# Designing a nanobody against a DjlA domain protein

The target is the co-chaperone DjlA N-terminal domain-containing protein from Imperialibacter.

Target sequence: MNVRKHLSALIGLALVDHDFSDNEKHLILSIGKAHKISEREIEELILRPEKVDMDSLNDDQKFELLYDLVLLMKVDREVYYSEINYCQEIATRLGFDKAVIAELSSKIYSDPAITSDKAHLRQKVLAFKKA

Starting nanobody, numbered sequentially along the chain: QVQLQESGGGLVQAGGSLRLSCAKSGRLRGILLMGWFRQAPGKEREFVAAIRELTDKTNYADSVKGRFTILRDKGMNTAYLQMNSLEPEDTAVYYCAAVRSPEFREDIVDFWGQGTQVTVSS

This is the structural model for those sequences.
Amino acid sequence: MNVRKHLSALIGLALVDHDFSDNEKHLILSIGKAHKISEREIEELILRPEKVDMDSLNDDQKFELLYDLVLLMKVDREVYYSEINYCQEIATRLGFDKAVIAELSSKIYSDPAITSDKAHLRQKVLAFKKA
Amino acid sequence: QVQLQESGGGLVQAGGSLRLSCAKSGRLRGILLMGWFRQAPGKEREFVAAIRELTDKTNYADSVKGRFTILRDKGMNTAYLQMNSLEPEDTAVYYCAAVRSPEFREDIVDFWGQGTQVTVSS
């Protein structure tokens, strides 16, 4: 999945029930900057998000989307049920048991000084795939 | 459907200060800029200030630069217009506006507030 589609999915999560929080805005801008996506391009994606075909994603792309969705959810330490439910819906549409969101949430920290073995976490997450 | 609810207008003496608020509600996706226009009696509505929702970059009409400041809260649901050093010429109905466009111009405003009266007495 290209960076524009990845950002479009994340933007959709951030805006489903409210405006961007400042923390969510910073995360979206930081992800965009890391991938050389300009502020103007991010504004265009907010206006006209690229369509994401969830069925076309490979396992690595699915993991990266779920990882960033959970990270975005945790950027504002007040986790809300609507955000959890939305992340679970995305996980189900990607072919995972919705319990994967709780697993990711328990292992992903918003503080970059706290590290986790992302490669190991990827393998644990892929064990939540439905047959 | 976005709804904009304005508040904070009123009567103030010249040299005074006033803060206008504009709360957004509804489907907020795609709003890129918020800002204010004003309309004095017998005059055309004119641009006052705008702020980009993603970056907080601001733009002001020359007539208000240095006196007015546009801000938003951390949740991005409310924009504020802090008006300092008010002059009688600032007397107008102030309209909050939101656009789903990278440009902030009156002819492309998607949503308008109801307007709030600001009156500056000498």

All structures and binding effects here are predicted by computer, not measured in a laboratory.

## Step 1

Problem: In the starting binder's CDR3, R100 grazes target L47 and P102 rests against target R40. What does R100K/P102L do?

Solution: The pair is predicted to improve binding and becomes the baseline. K100 remains peripheral, while L102 covers target R40, E43, E44 and L47. Binder R29 also gains hydrogen bonds to the backbone of target V16 and D17. Leucine's broader packing may explain the gain, though neither edit is tested alone.

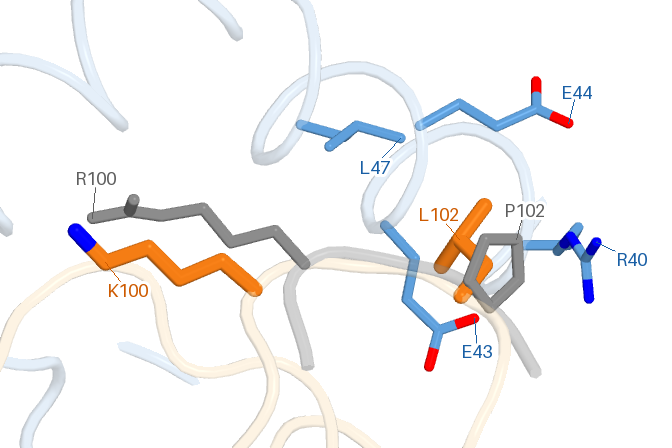
R100K/P102L beside target R40, E43, E44 and L47, with old side chains gray, new ones orange and target residues blue. In every panel, a dashed line is a polar contact in that particular model; the description keeps to bonds found in a majority of the models.

## Step 2

Problem: Binder L28 brushes target D19, R29 hydrogen-bonds to the backbone of target L15, V16 and D17, and R52 forms a salt bridge with target E43. How does L28F/R29V/R52D fare?

Solution: Computed binding goes down sharply, so the baseline stays. No reliable pose emerges, but aspartate facing target E43 plausibly turns attraction into repulsion.

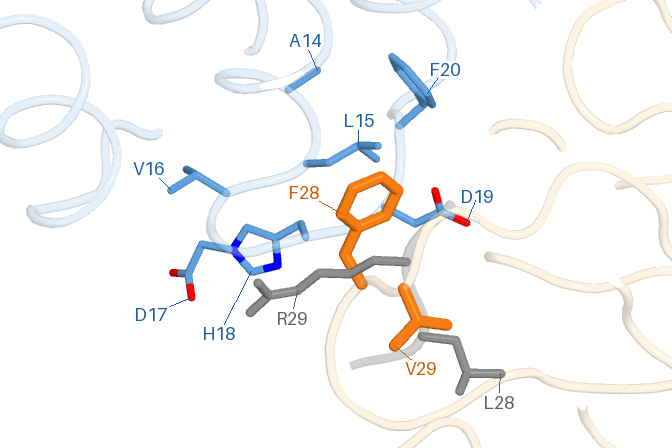
L28F/R29V overlaid on the baseline pose, near target A14 through F20.

## Step 3

Problem: Binder G30 makes a backbone hydrogen bond with target D19, L54 nestles among target K25, L29, I42, E43 and I46, and L102 lies along the target's R40–L47 helical stretch. What follows from G30H/L54R/L102W?

Solution: The predicted effect is strongly negative, and the edits are dropped. The binder's placement is uncertain; putting charged arginine into a largely hydrophobic patch is one possible cause.

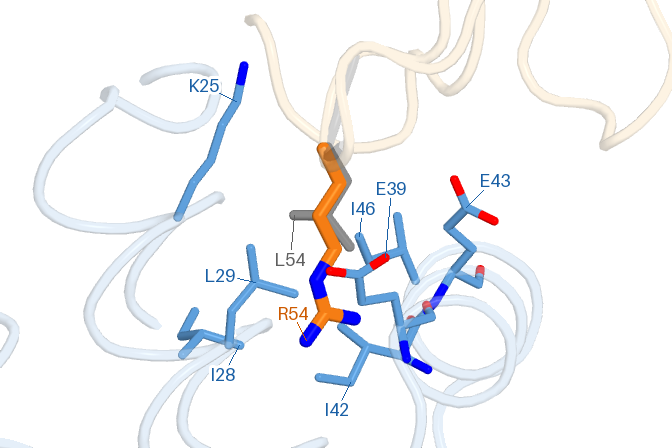
L54R overlaid on the baseline pose, near target K25, L29, I42 and I46.

## Step 4

Problem: T55L/S101N/L102I changes binder residues that respectively lean on target E39, skim L47 and cover the R40–L47 stretch. What happens?

Solution: The variant is predicted to bind far worse and is set aside. Without a dependable structure, the loss cannot be assigned to any one edit.

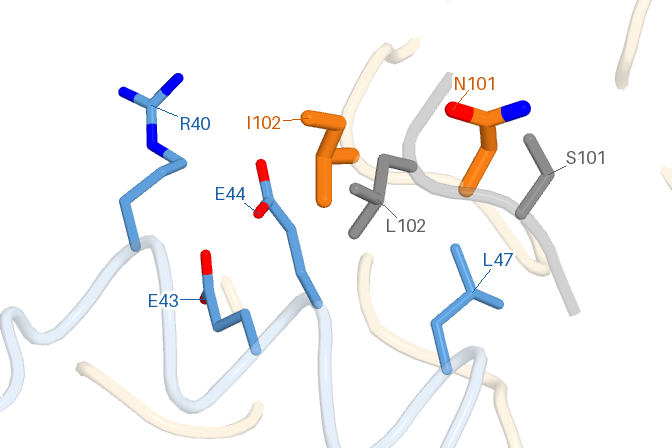
S101N/L102I beside target R40, E43, E44 and L47.

## Step 5

Problem: In CDR2, binder R52 pairs with target E43 but also sits near the positively charged target R40. Which way does R52S move binding?

Solution: It is predicted to impair binding severely, so R52 stays. The pose is unresolved, but serine is short and neutral, suggesting that the salt bridge outweighs any nearby repulsion.

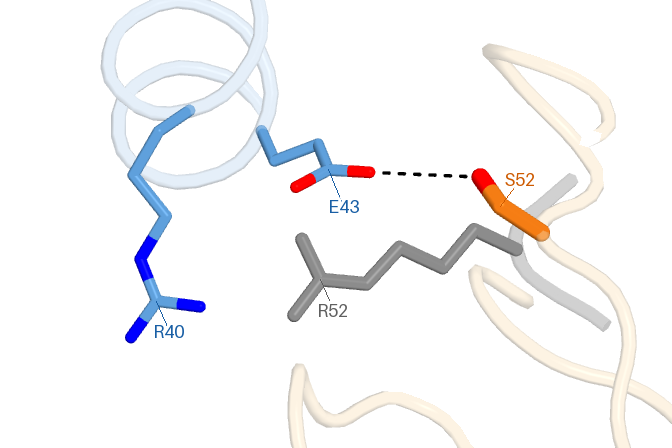
R52S beside target R40 and E43.

## Step 6

Problem: In CDR1, binder L32 lies against target E43 and I46. What is the effect of L32W?

Solution: Computed binding falls steeply, and the edit is discarded. No trustworthy arrangement is found. Tryptophan is probably too bulky for this space against the helix.

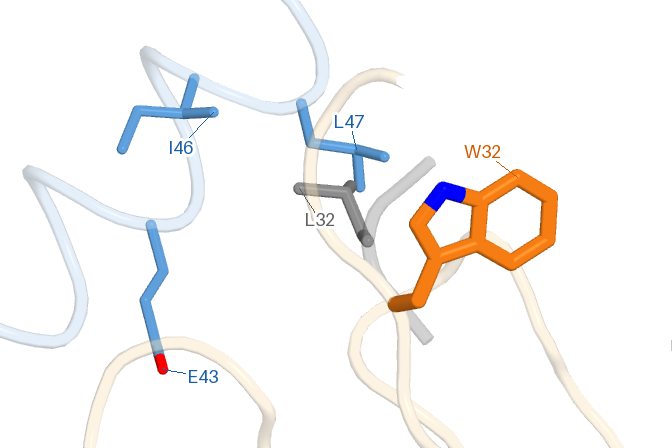
L32W beside target E43, I46 and L47.

## Step 7

Problem: Binder G30 has a backbone hydrogen bond with target D19, L32 meets target E43 and I46, and S101 grazes target L47. How does G30R/L32V/S101A compare?

Solution: This variant is predicted to bind better and becomes the baseline. R30 now rests on target I46, V32 adds target L47 to its contacts, and A101 remains marginal. Binder L54 trades target K25 for F20, while E53 loses its backbone hydrogen bond with target K25 and D56 gains a salt bridge there. The loops may settle into a better fit, though no single edit can take the credit.

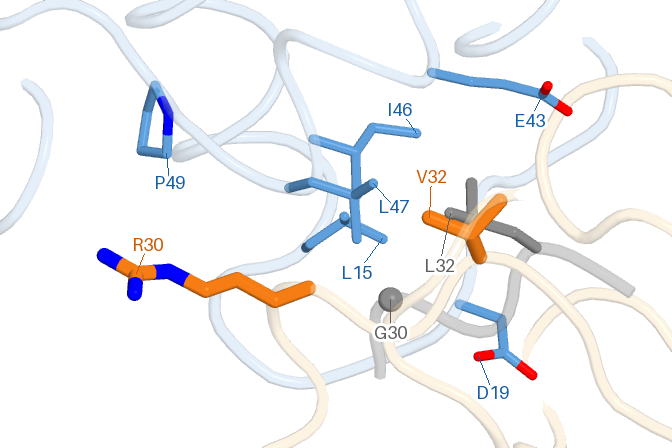
G30R/L32V near target D19, E43, I46, L47 and P49.

## Step 8

Problem: Binder L54 now sits among target F20, L29, I42 and E43. What does L54A do?

Solution: The predicted effect is large and negative, so leucine stays. Although the complex cannot be modelled reliably, alanine likely leaves this hydrophobic patch unfilled.

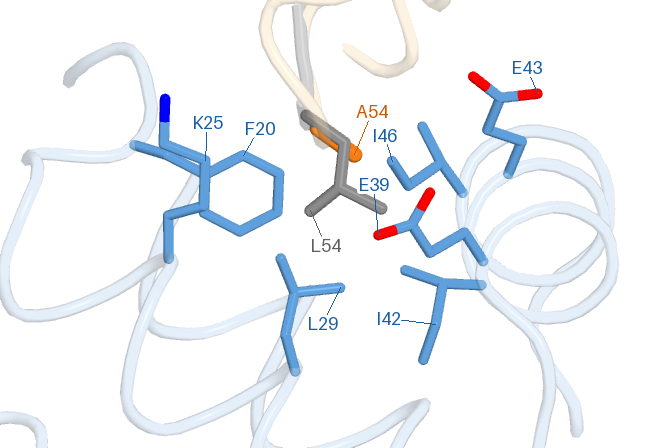
L54A near target F20, L29, I42 and E43.

## Step 9

Problem: L54Q/A101P replaces the binder's leucine at that patch and the alanine brushing target L47. What is the result?

Solution: Computed binding drops far below the baseline, which is kept. The pose is uncertain. Glutamine may be too polar for the patch, and proline may distort CDR3.

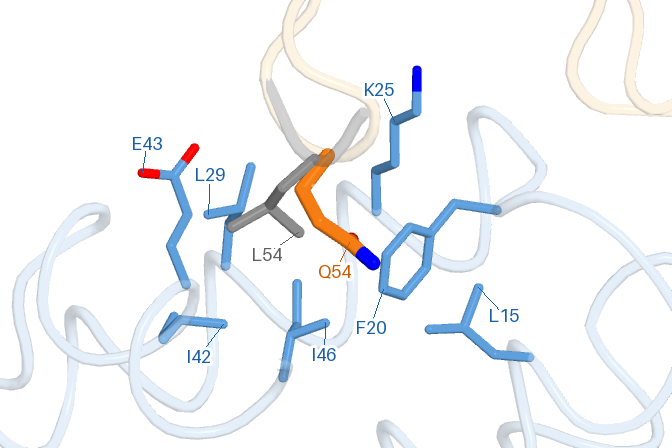
L54Q overlaid on the baseline pose, near target F20, L29, I42 and E43.

## Step 10

Problem: Binder R52 bridges to target E43, L54 occupies the hydrophobic patch, and L102 contacts target R40, E43 and L47. How does R52A/L54M/L102K fare?

Solution: The trio is predicted to impair binding greatly and is dropped. No clear pose emerges. Losing R52 could suffice, as step 5 suggests, so the other edits cannot be judged separately.

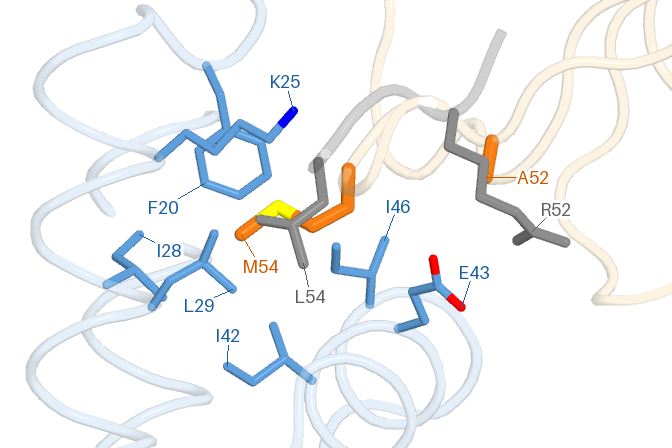
R52A/L54M near target F20, L29, I42 and E43.

## Step 11

Problem: Binder R30 leans on target I46, and K100 only skims target L47. What comes of R30W/K100V?

Solution: The variant is predicted to bind much worse, leaving the baseline unchanged. With no dependable contacts to inspect, the cause remains open.

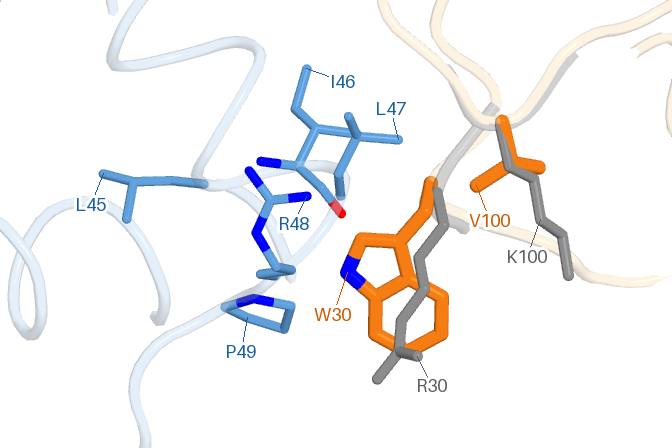
R30W/K100V overlaid on the baseline pose, near target L45 through P49.

## Step 12

Problem: In CDR2, binder K57 forms a salt bridge with target E39. What does K57L change?

Solution: Computed binding goes down, so lysine is retained. L57 finds no lasting partner, although binder N77 gains contact with target D19. The lost charge pair is the likely cost.

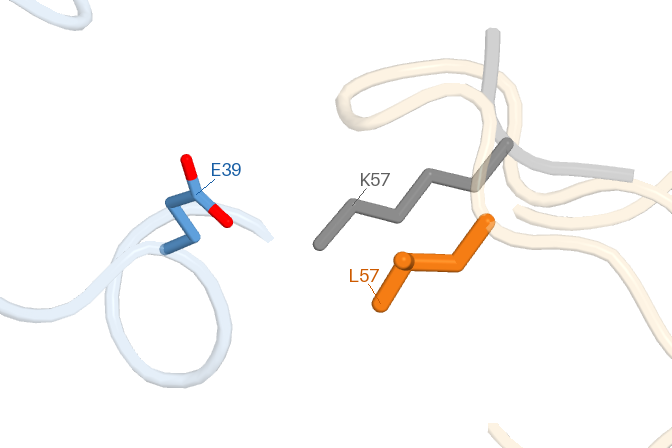
K57L beside target E39.

## Step 13

Problem: Binder L28 has no consistent contact with the target in this baseline. What happens with L28R?

Solution: Predicted binding is essentially unchanged, and the edit is not carried forward. R28 also lacks a stable contact, which may explain the tolerance. Binder R29 gains a salt bridge with target D19 without evident benefit.

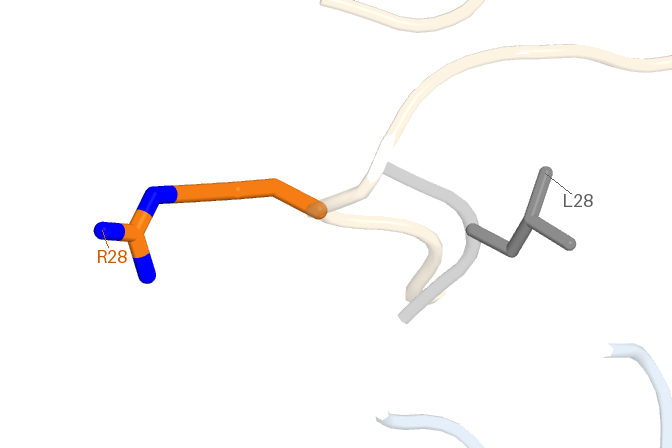
L28R with the baseline overlaid on the variant's pose and no target residue close enough to draw.

## Step 14

Problem: L28Y/A101W alters that same unengaged binder leucine and the alanine at the edge of target L47. How does binding respond?

Solution: The predicted effect is strongly negative, and both edits are discarded. The pose is unresolved. Since position 28 tolerates arginine, crowding by W101 seems the likelier cause, though tyrosine may contribute.

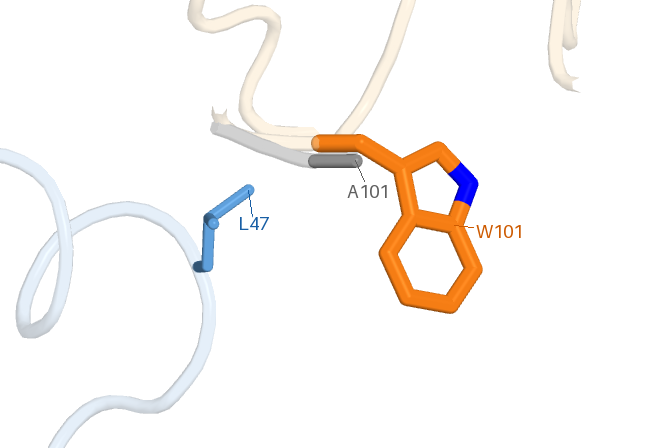
A101W beside target L47.

## Step 15

Problem: In CDR2, binder E53 lies close to target D19, another acidic residue. What does E53M do?

Solution: Computed binding goes up, and M53 joins the baseline. Methionine settles against target D19, and binder R30 gains contact with target P49. The neutral side chain probably relieves repulsion while providing a surface for packing.

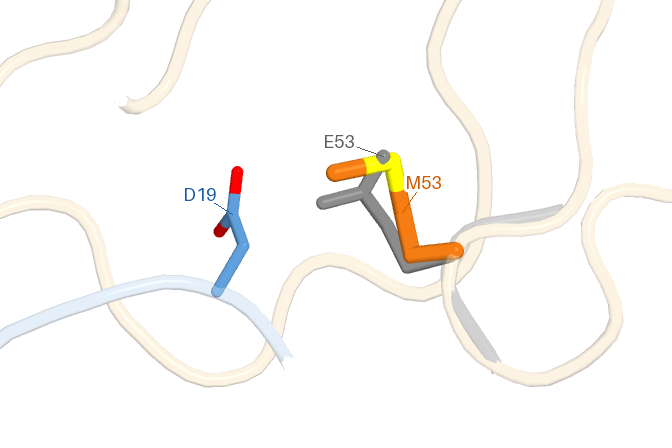
E53M beside target D19.

## Step 16

Problem: Binder V32 contacts target E43, I46 and L47, A101 grazes target L47, and L102 covers target R40, E43 and L47. What follows from V32N/A101I/L102V?

Solution: The combination is predicted to bind far worse, so the baseline holds. Its placement is unreliable, but polar asparagine and reshaped CDR3 side chains could disrupt packing around target L47.

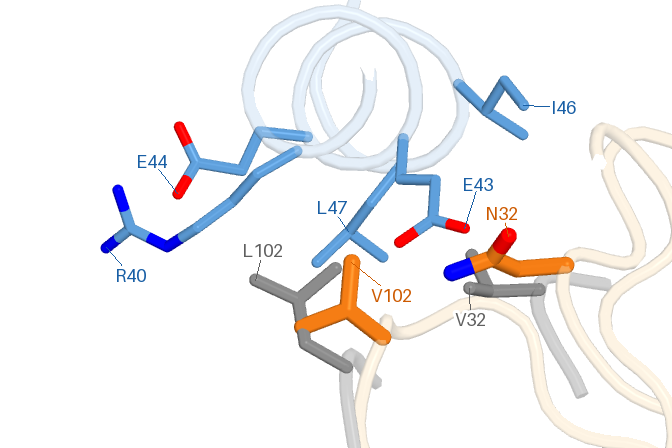
V32N/L102V near target R40, E43, I46 and L47.

## Step 17

Problem: Binder L102 rests on target R40, E43 and L47. How does L102Y compare?

Solution: Tyrosine is predicted to impair binding, and leucine stays. Y102 keeps those partners and adds target E44. However, binder V32 loses target I46, N77 loses a hydrogen bond to the backbone of target D19, and K74 approaches the like-charged target K25. The ring may shift the binder at a net cost, even though its R52 moves away from target R40.

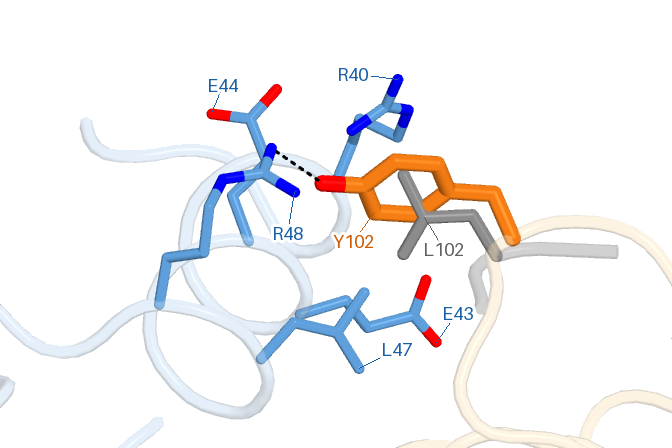
L102Y beside target R40, E43, E44, L47 and R48.

## The final design

The best design comes from step 15 and carries G30R/L32V/E53M/R100K/S101A/P102L. It is predicted to bind far better than the start, with moderate confidence in the modelled interface.

Final sequence: QVQLQESGGGLVQAGGSLRLSCAKSGRLRRIVLMGWFRQAPGKEREFVAAIRMLTDKTNYADSVKGRFTILRDKGMNTAYLQMNSLEPEDTAVYYCAAVKALEFREDIVDFWGQGTQVTVSS

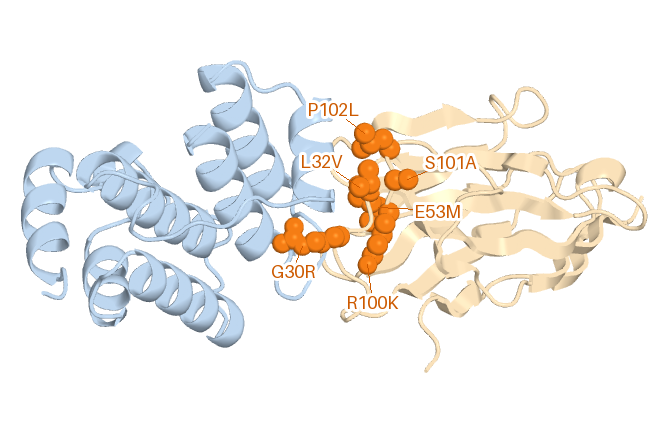
The final complex, with the target pale blue, the binder pale orange and side chains that differ from the start as orange spheres.

## What this target wants

The predictions favor a binder anchored by CDR2. Leucine at 54 suits the hydrophobic patch of target F20, L29 and I42, while positive side chains at 52 and 57 pair with target E43 and E39. At binder position 53, neutral methionine is favored over an acid beside target D19.

Along the target's R40–L47 stretch, the favored designs place moderate aliphatic side chains, V32 and L102, with binder R30 reaching target I46 and P49. These arrive alongside other edits, so their individual benefits are less certain.

The predictions argue against shrinking binder L54 to alanine, removing the salt bridges of R52 or K57, and placing large aromatic rings at 32 or 102.